Mutating a nanobody against a right-handed beta helix protein

The target was a right-handed beta helix domain-containing protein from Actinomycetes, possibly a single domain of it.

Target sequence: MTVRTGSFAGGSIQVVQGGSARVIRSEITHDILFDENNGAISASRNEIGGNLQAFQNTGGVSISRNVIDGNLQCKENVPAPTGGGNIVQGEKEDQCENL

Starting nanobody, numbered sequentially rather than by an antibody scheme: QVQLQESGGGLVQAGGSLRLSCAASGNTFIGQTMGWYRQAPGKERELVASIFGNGNTAYADSVKGRFTISRDNAKNTVYLQMNSLKPEDTAVYYCAARTLERRPGGRYGWDLKYYWGQGTQVTVSS

Predicted complex (target, then binder):
């Protein structure tokens, strides 16, 4: 699944028990959820009105340079998420506390 | 609601094997994400292995290649086959059913919710 530059999601994006996903340079009004995916997951340079949450993903998670009004939370991903430079109004939590 | 009953723990020599079982009762097993977690004294509970509703699996790096999670939907049972056991695998092992719940009210996003079994002790002697 790929969401590219200039895309707008008027609600939430949910990628659950899938493969790979890329969300790039997009505006998402509510949340992004990546749950139980087995391919490469990336979110870069997005504006997210809610939360970005990544749970139990196994193909690698990269989260870079997003602007997030809610929280950035990552739990039980193997390997642990990578990235950085995120601006988060809420909290950076768990595996993503330093991204 | 789901009730979980672990079995198969015990004392084993390093290099040995054990098979843990987790019998689920209730009507939510099929499609349910199930997992094994462990907690050693003084440490936080950690994910060991998960099996998703679609059959995909995830393993902690420390057990990858040695442990295998599987499920038998006909028996509502999840297994953890533990091979090449090491003393650092000593812990109480918990079976869990995992769900996502949508946060209500003014807080958005998702909460991870767990239904836990009572735990079964695994002790690996050197």

All structures and binding changes were computed, not measured.

1. With F52N and N56A applied, binding was presumably reduced. In the binder's CDR2, Phe52 had rested against target Glu36 and Gln56, whereas Asn52 lay against target Gln17. Binder Asn56 had only grazed the target. Binder Tyr37 and Ser50 also lost their hydrogen bonds to target Glu76 and Gln56. Removing the broad aromatic face may have loosened the site, although the two mutations were not separated.

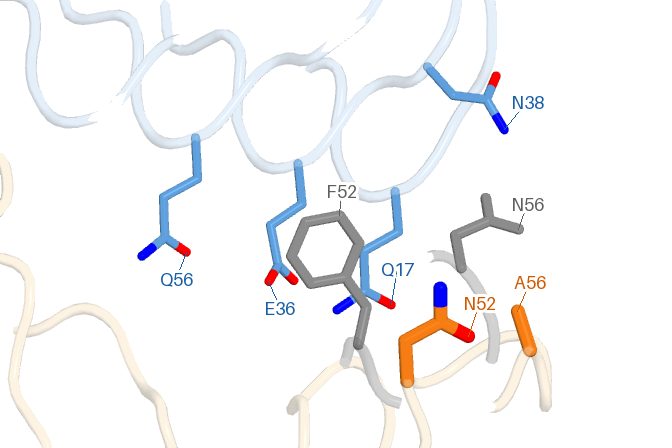
F52N and N56A near target Gln17, Glu36, Asn38 and Gln56, with old side chains gray, new ones orange and target residues blue. Only one of the repeated predictions is pictured each time, with dashes for its possible hydrogen bonds; only those that persist from model to model count as bonds in the text.

2. The G53S/R98N mutant's engagement with the target likely faded sharply, and no reliable complex was predicted. Arg98, in the binder's CDR3, had formed salt bridges with target Asp35 and Glu36, which a short, neutral asparagine cannot replace. The mutation at Gly53, in CDR2, may also have contributed.

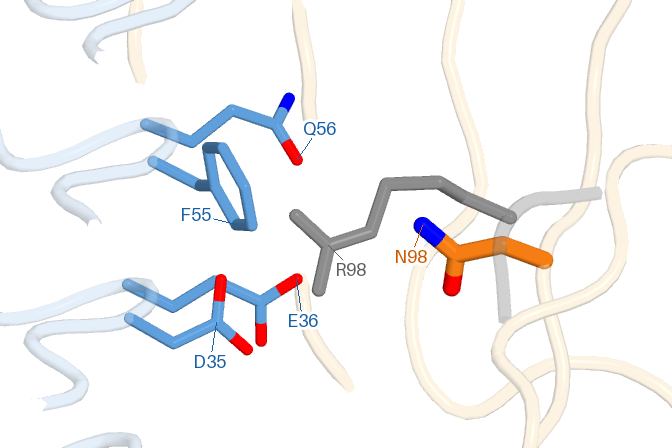
R98N overlaid on the earlier design's pose, with target Asp35, Glu36, Phe55 and Gln56.

3. The model next took L100F with L112F, which appeared to impair binding. Both CDR3 leucines had flanked target Phe55. The rings kept that contact, but binder Phe100 traded target Asp35 for Leu33, and binder Ser50 lost its bond to target Gln56. New salt bridges elsewhere did not compensate, suggesting that the bulkier pair fitted less well.

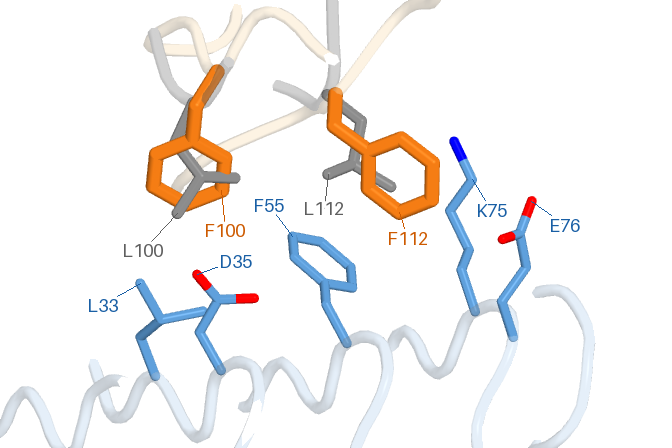
L100F and L112F beside target Leu33, Asp35, Phe55, Lys75 and Glu76.

4. Assuming the binder acquired L100F and L112Y, the complex was expected to be far less stable. The model could not place this mutant with confidence. It differed from the previous one only by a hydroxyl at binder position 112, which may have been hard to accommodate near target Phe55 and Lys75.

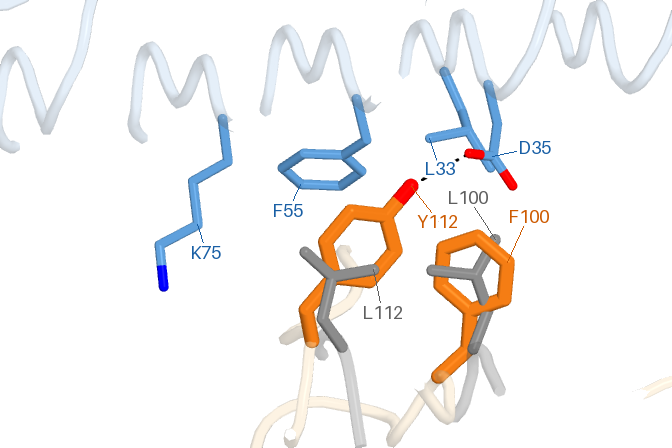
L100F and L112Y with target Leu33, Asp35, Phe55 and Lys75.

5. If F52H and N54Y were made, binding would probably be severely compromised. No dependable binding mode emerged. Histidine offered a smaller, more polar ring than binder Phe52, while tyrosine replaced the binder asparagine that had hydrogen-bonded to the backbone of target Gln17. Either could have disrupted CDR2.

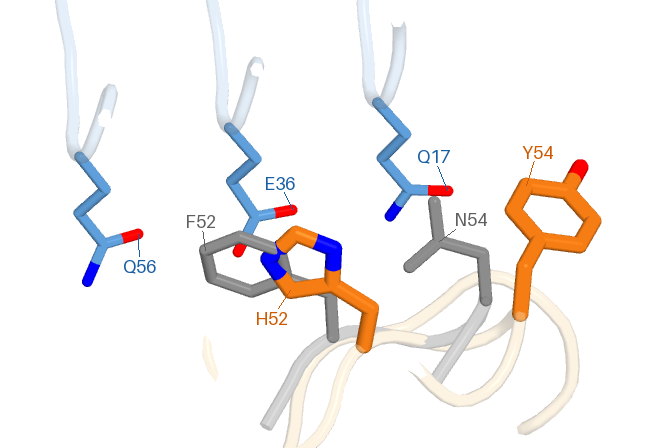
F52H and N54Y with target Gln17, Glu36 and Gln56.

6. With F52I and L100I applied, predicted binding was greatly reduced, and the docking was uncertain. Both binder positions stayed hydrophobic, but isoleucine branches close to the backbone and lacks a flat face. Shape therefore seemed to matter at one or both sites.

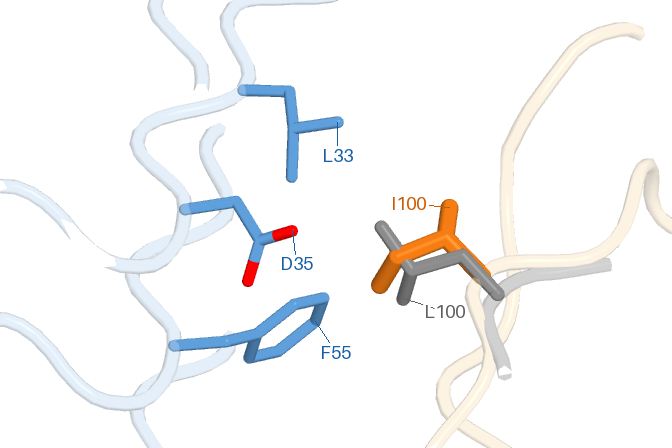
L100I with target Leu33, Asp35 and Phe55.

7. The E101T/Y108G mutant's engagement likely intensified, and it became the current lead. Position 101 in the binder's CDR3 made no persistent contact before or after. Binder Tyr108 had bonded to target Asn51 through its backbone, which glycine preserved, and the backbone of binder Arg107 now bonded there too. A more flexible loop may have settled closer, or removing a negative charge may have suited this acidic target. Both mutations were carried forward, with their contributions unresolved.

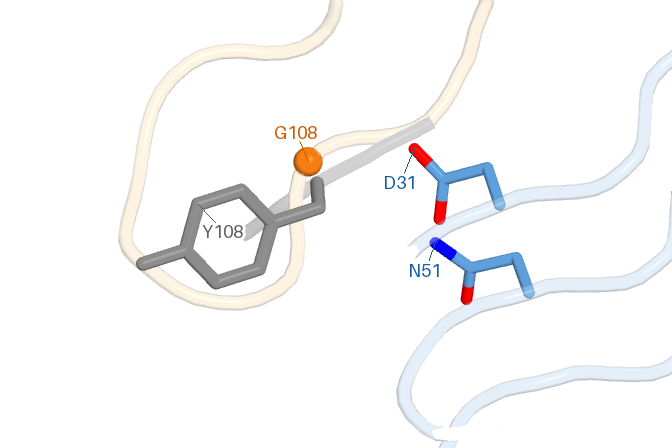
Y108G beside target Asp31 and Asn51.

8. Modeled on this new lead, G53L with A58S appeared to impair binding severely, leaving no trustworthy complex. Binder Gly53 and Ala58, both in CDR2, had only brushed target Gln17 and Thr58, respectively, so lost contacts did not explain the result. Glycine may have permitted a loop shape that leucine could not adopt.

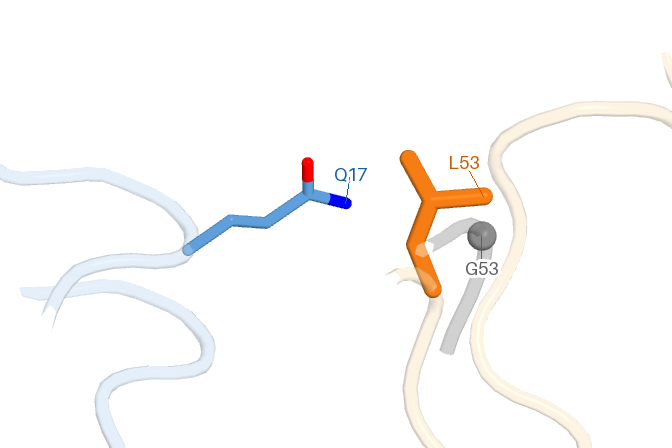
G53L near target Gln17.

9. Assuming the binder acquired L112T, the complex was predicted to be less stable. Binder Leu112 had lain against target Phe55 and Lys75. Threonine still touched Phe55 and hydrogen-bonded to Lys75, but binder Tyr37 lost target Glu76, and binder Phe52 lost target Gln56. The new polar bond was apparently a poor exchange for leucine's larger nonpolar surface.

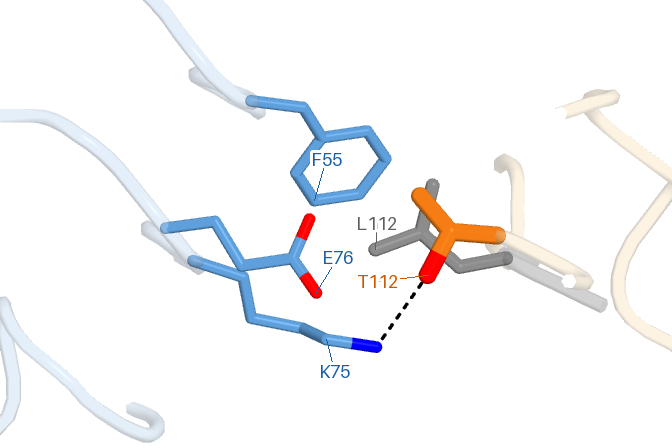
L112T beside target Phe55, Lys75 and Glu76.

10. If G109W were made, binding would probably be compromised. Where the CDR3 glycine had made only light contact, tryptophan spread across target Asn51, Gln53, Asn71 and Gln73. However, binder Arg102 lost its salt bridge to target Asp31, and binder Arg107 its backbone bond to target Asn51. The ring probably displaced the loop from these polar partners.

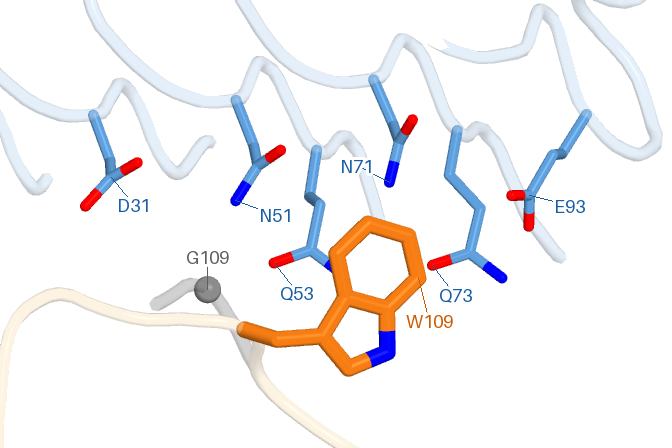
G109W among target Asp31, Asn51, Gln53, Asn71, Gln73 and Glu93.

11. With R98K and R102D applied, binding was presumably reduced. Binder Lys98 kept its positive charge but paired with target Glu76 instead of Asp35 and Glu36, perhaps because it lacked arginine's broad, forked tip. Binder Asp102 lost the salt bridge to target Asp31, whose charge it now shared. Either loss could have been responsible.

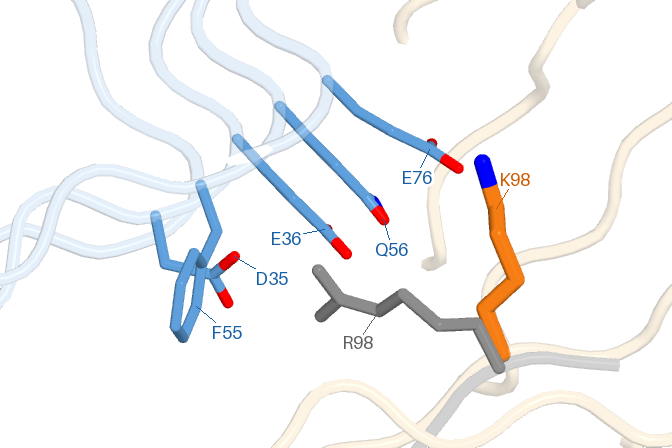
R98K with target Asp35, Glu36, Phe55, Gln56 and Glu76.

12. The F52S mutant's engagement likely faded sharply. Binder Ser52 met target Gln17 instead of Glu36 and Gln56, the nanobody shifted, and its Tyr37 and Ser50 lost their hydrogen bonds. This single mutation echoed the first mutant and suggested that the Phe52 ring held the surrounding interface in register.

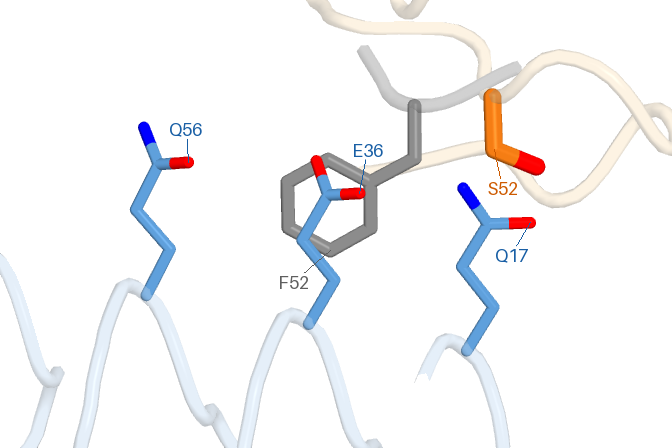
F52S with target Gln17, Glu36 and Gln56.

13. The next case modeled was N54H with L100F, which appeared to impair binding greatly. No convincing arrangement was found. Binder Asn54 had leaned on target Gln17, and binder Leu100 on target Asp35 and Phe55. Since Phe100 had allowed docking in mutant 3, a ring at position 54 was a plausible cause, though the backgrounds differed.

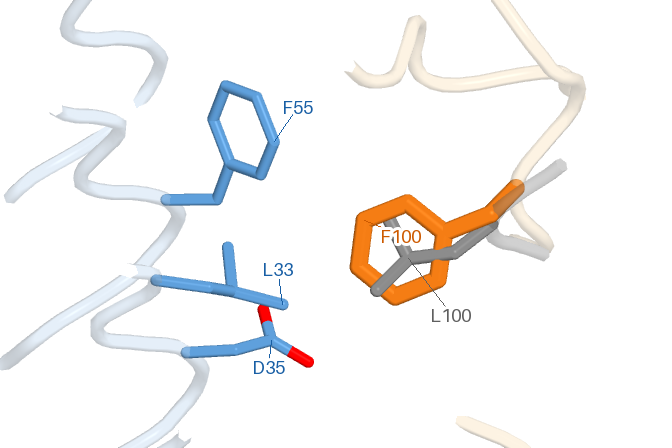
L100F with target Leu33, Asp35 and Phe55.

14. Assuming the binder acquired A58L, the complex was expected to be far more stable. Binder Ala58 had scarcely reached target Thr58, but leucine nestled against Gln56, Thr58 and Val78 in the target's loops. It probably filled vacant space and buried nonpolar surface, outweighing the lost hydrogen bond between binder Arg98 and target Gln56. This mutant became the current lead.

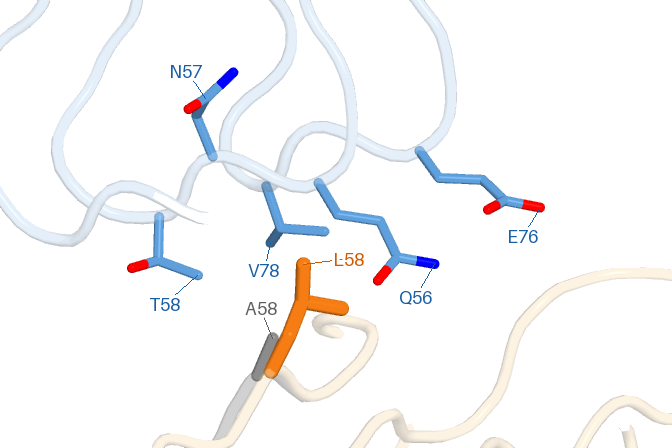
A58L with target Gln56, Asn57, Thr58, Glu76 and Val78.

15. If G53D were added to that lead, binding would probably be severely compromised. Like glycine, the binder's aspartate only skimmed target Gln17, and hydrogen bonds were even gained elsewhere, so the contacts did not explain the decline. Loop strain or repulsion from target Asp35 and Glu36 were possible causes.

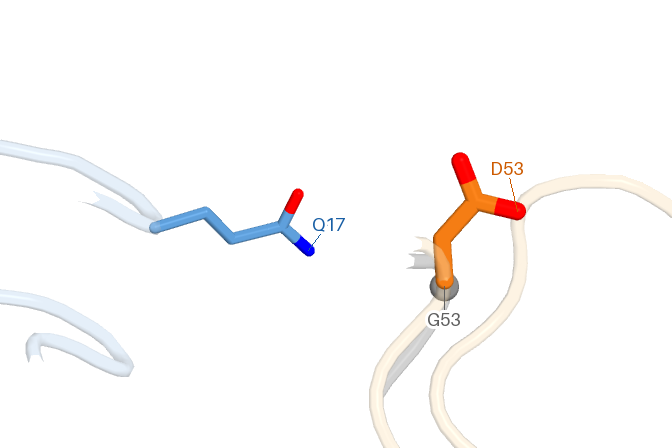
G53D near target Gln17.

16. With G53R and L100V applied, binding was presumably reduced. Binder Arg53 formed salt bridges with target Asp35 and Glu36, but the shorter binder Val100 no longer reached target Leu33. Binder Thr33, Leu47 and Ser50 also lost contacts. Complementary charge apparently could not offset the loss of glycine, the smaller hydrophobic side chain, or both.

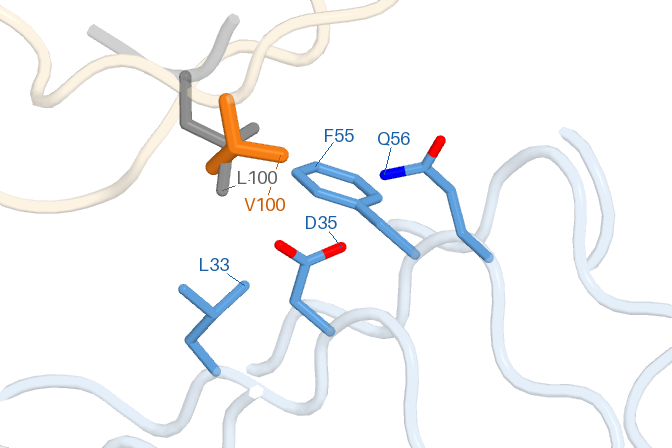
L100V with target Leu33, Asp35, Phe55 and Gln56.

The best design was mutant 14, carrying A58L, E101T and Y108G. It was predicted to bind far better than the starting nanobody, with a confidently modeled interface.

Final sequence: QVQLQESGGGLVQAGGSLRLSCAASGNTFIGQTMGWYRQAPGKERELVASIFGNGNTLYADSVKGRFTISRDNAKNTVYLQMNSLKPEDTAVYYCAARTLTRRPGGRGGWDLKYYWGQGTQVTVSS

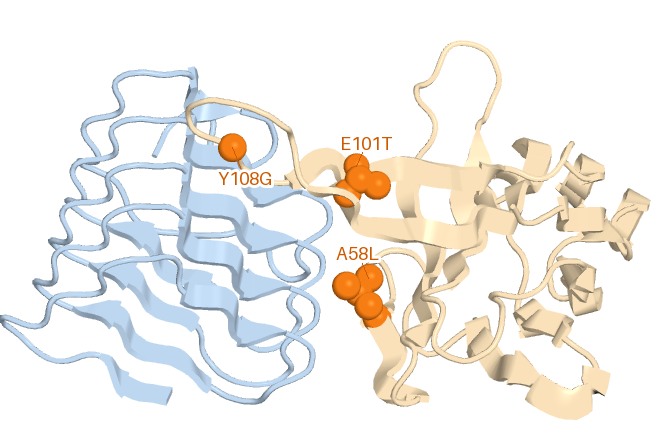
The final complex, with the target pale blue, the binder pale orange and side chains differing from the start as orange spheres.

The predictions favored closely fitted hydrophobic side chains on the binder: Phe52 against target Glu36 and Gln56, Leu58 against target Thr58 and Val78, and Leu100 and Leu112 around target Phe55. They also favored arginines at binder positions 98 and 102, facing target Asp35/Glu36 and Asp31, respectively. Binder Thr33, Tyr37, Ser50 and Tyr114 supplied hydrogen bonds to target Glu36, Gln56 and Glu76. Binder residues 107 to 110 bonded to the target's strands through their backbone, and glycine suited positions 108 and 109.

The predictions argued against replacing binder Phe52 or Gly53, adding bulk at 109 or making 112 polar. From paired mutations only, they also disfavored rings at 54 and substitutes for Leu100 or either arginine. Extra contacts tended not to pay when they displaced existing ones, and the largest predicted gain came from extending a small side chain toward nonpolar target surface while leaving most of the polar network intact.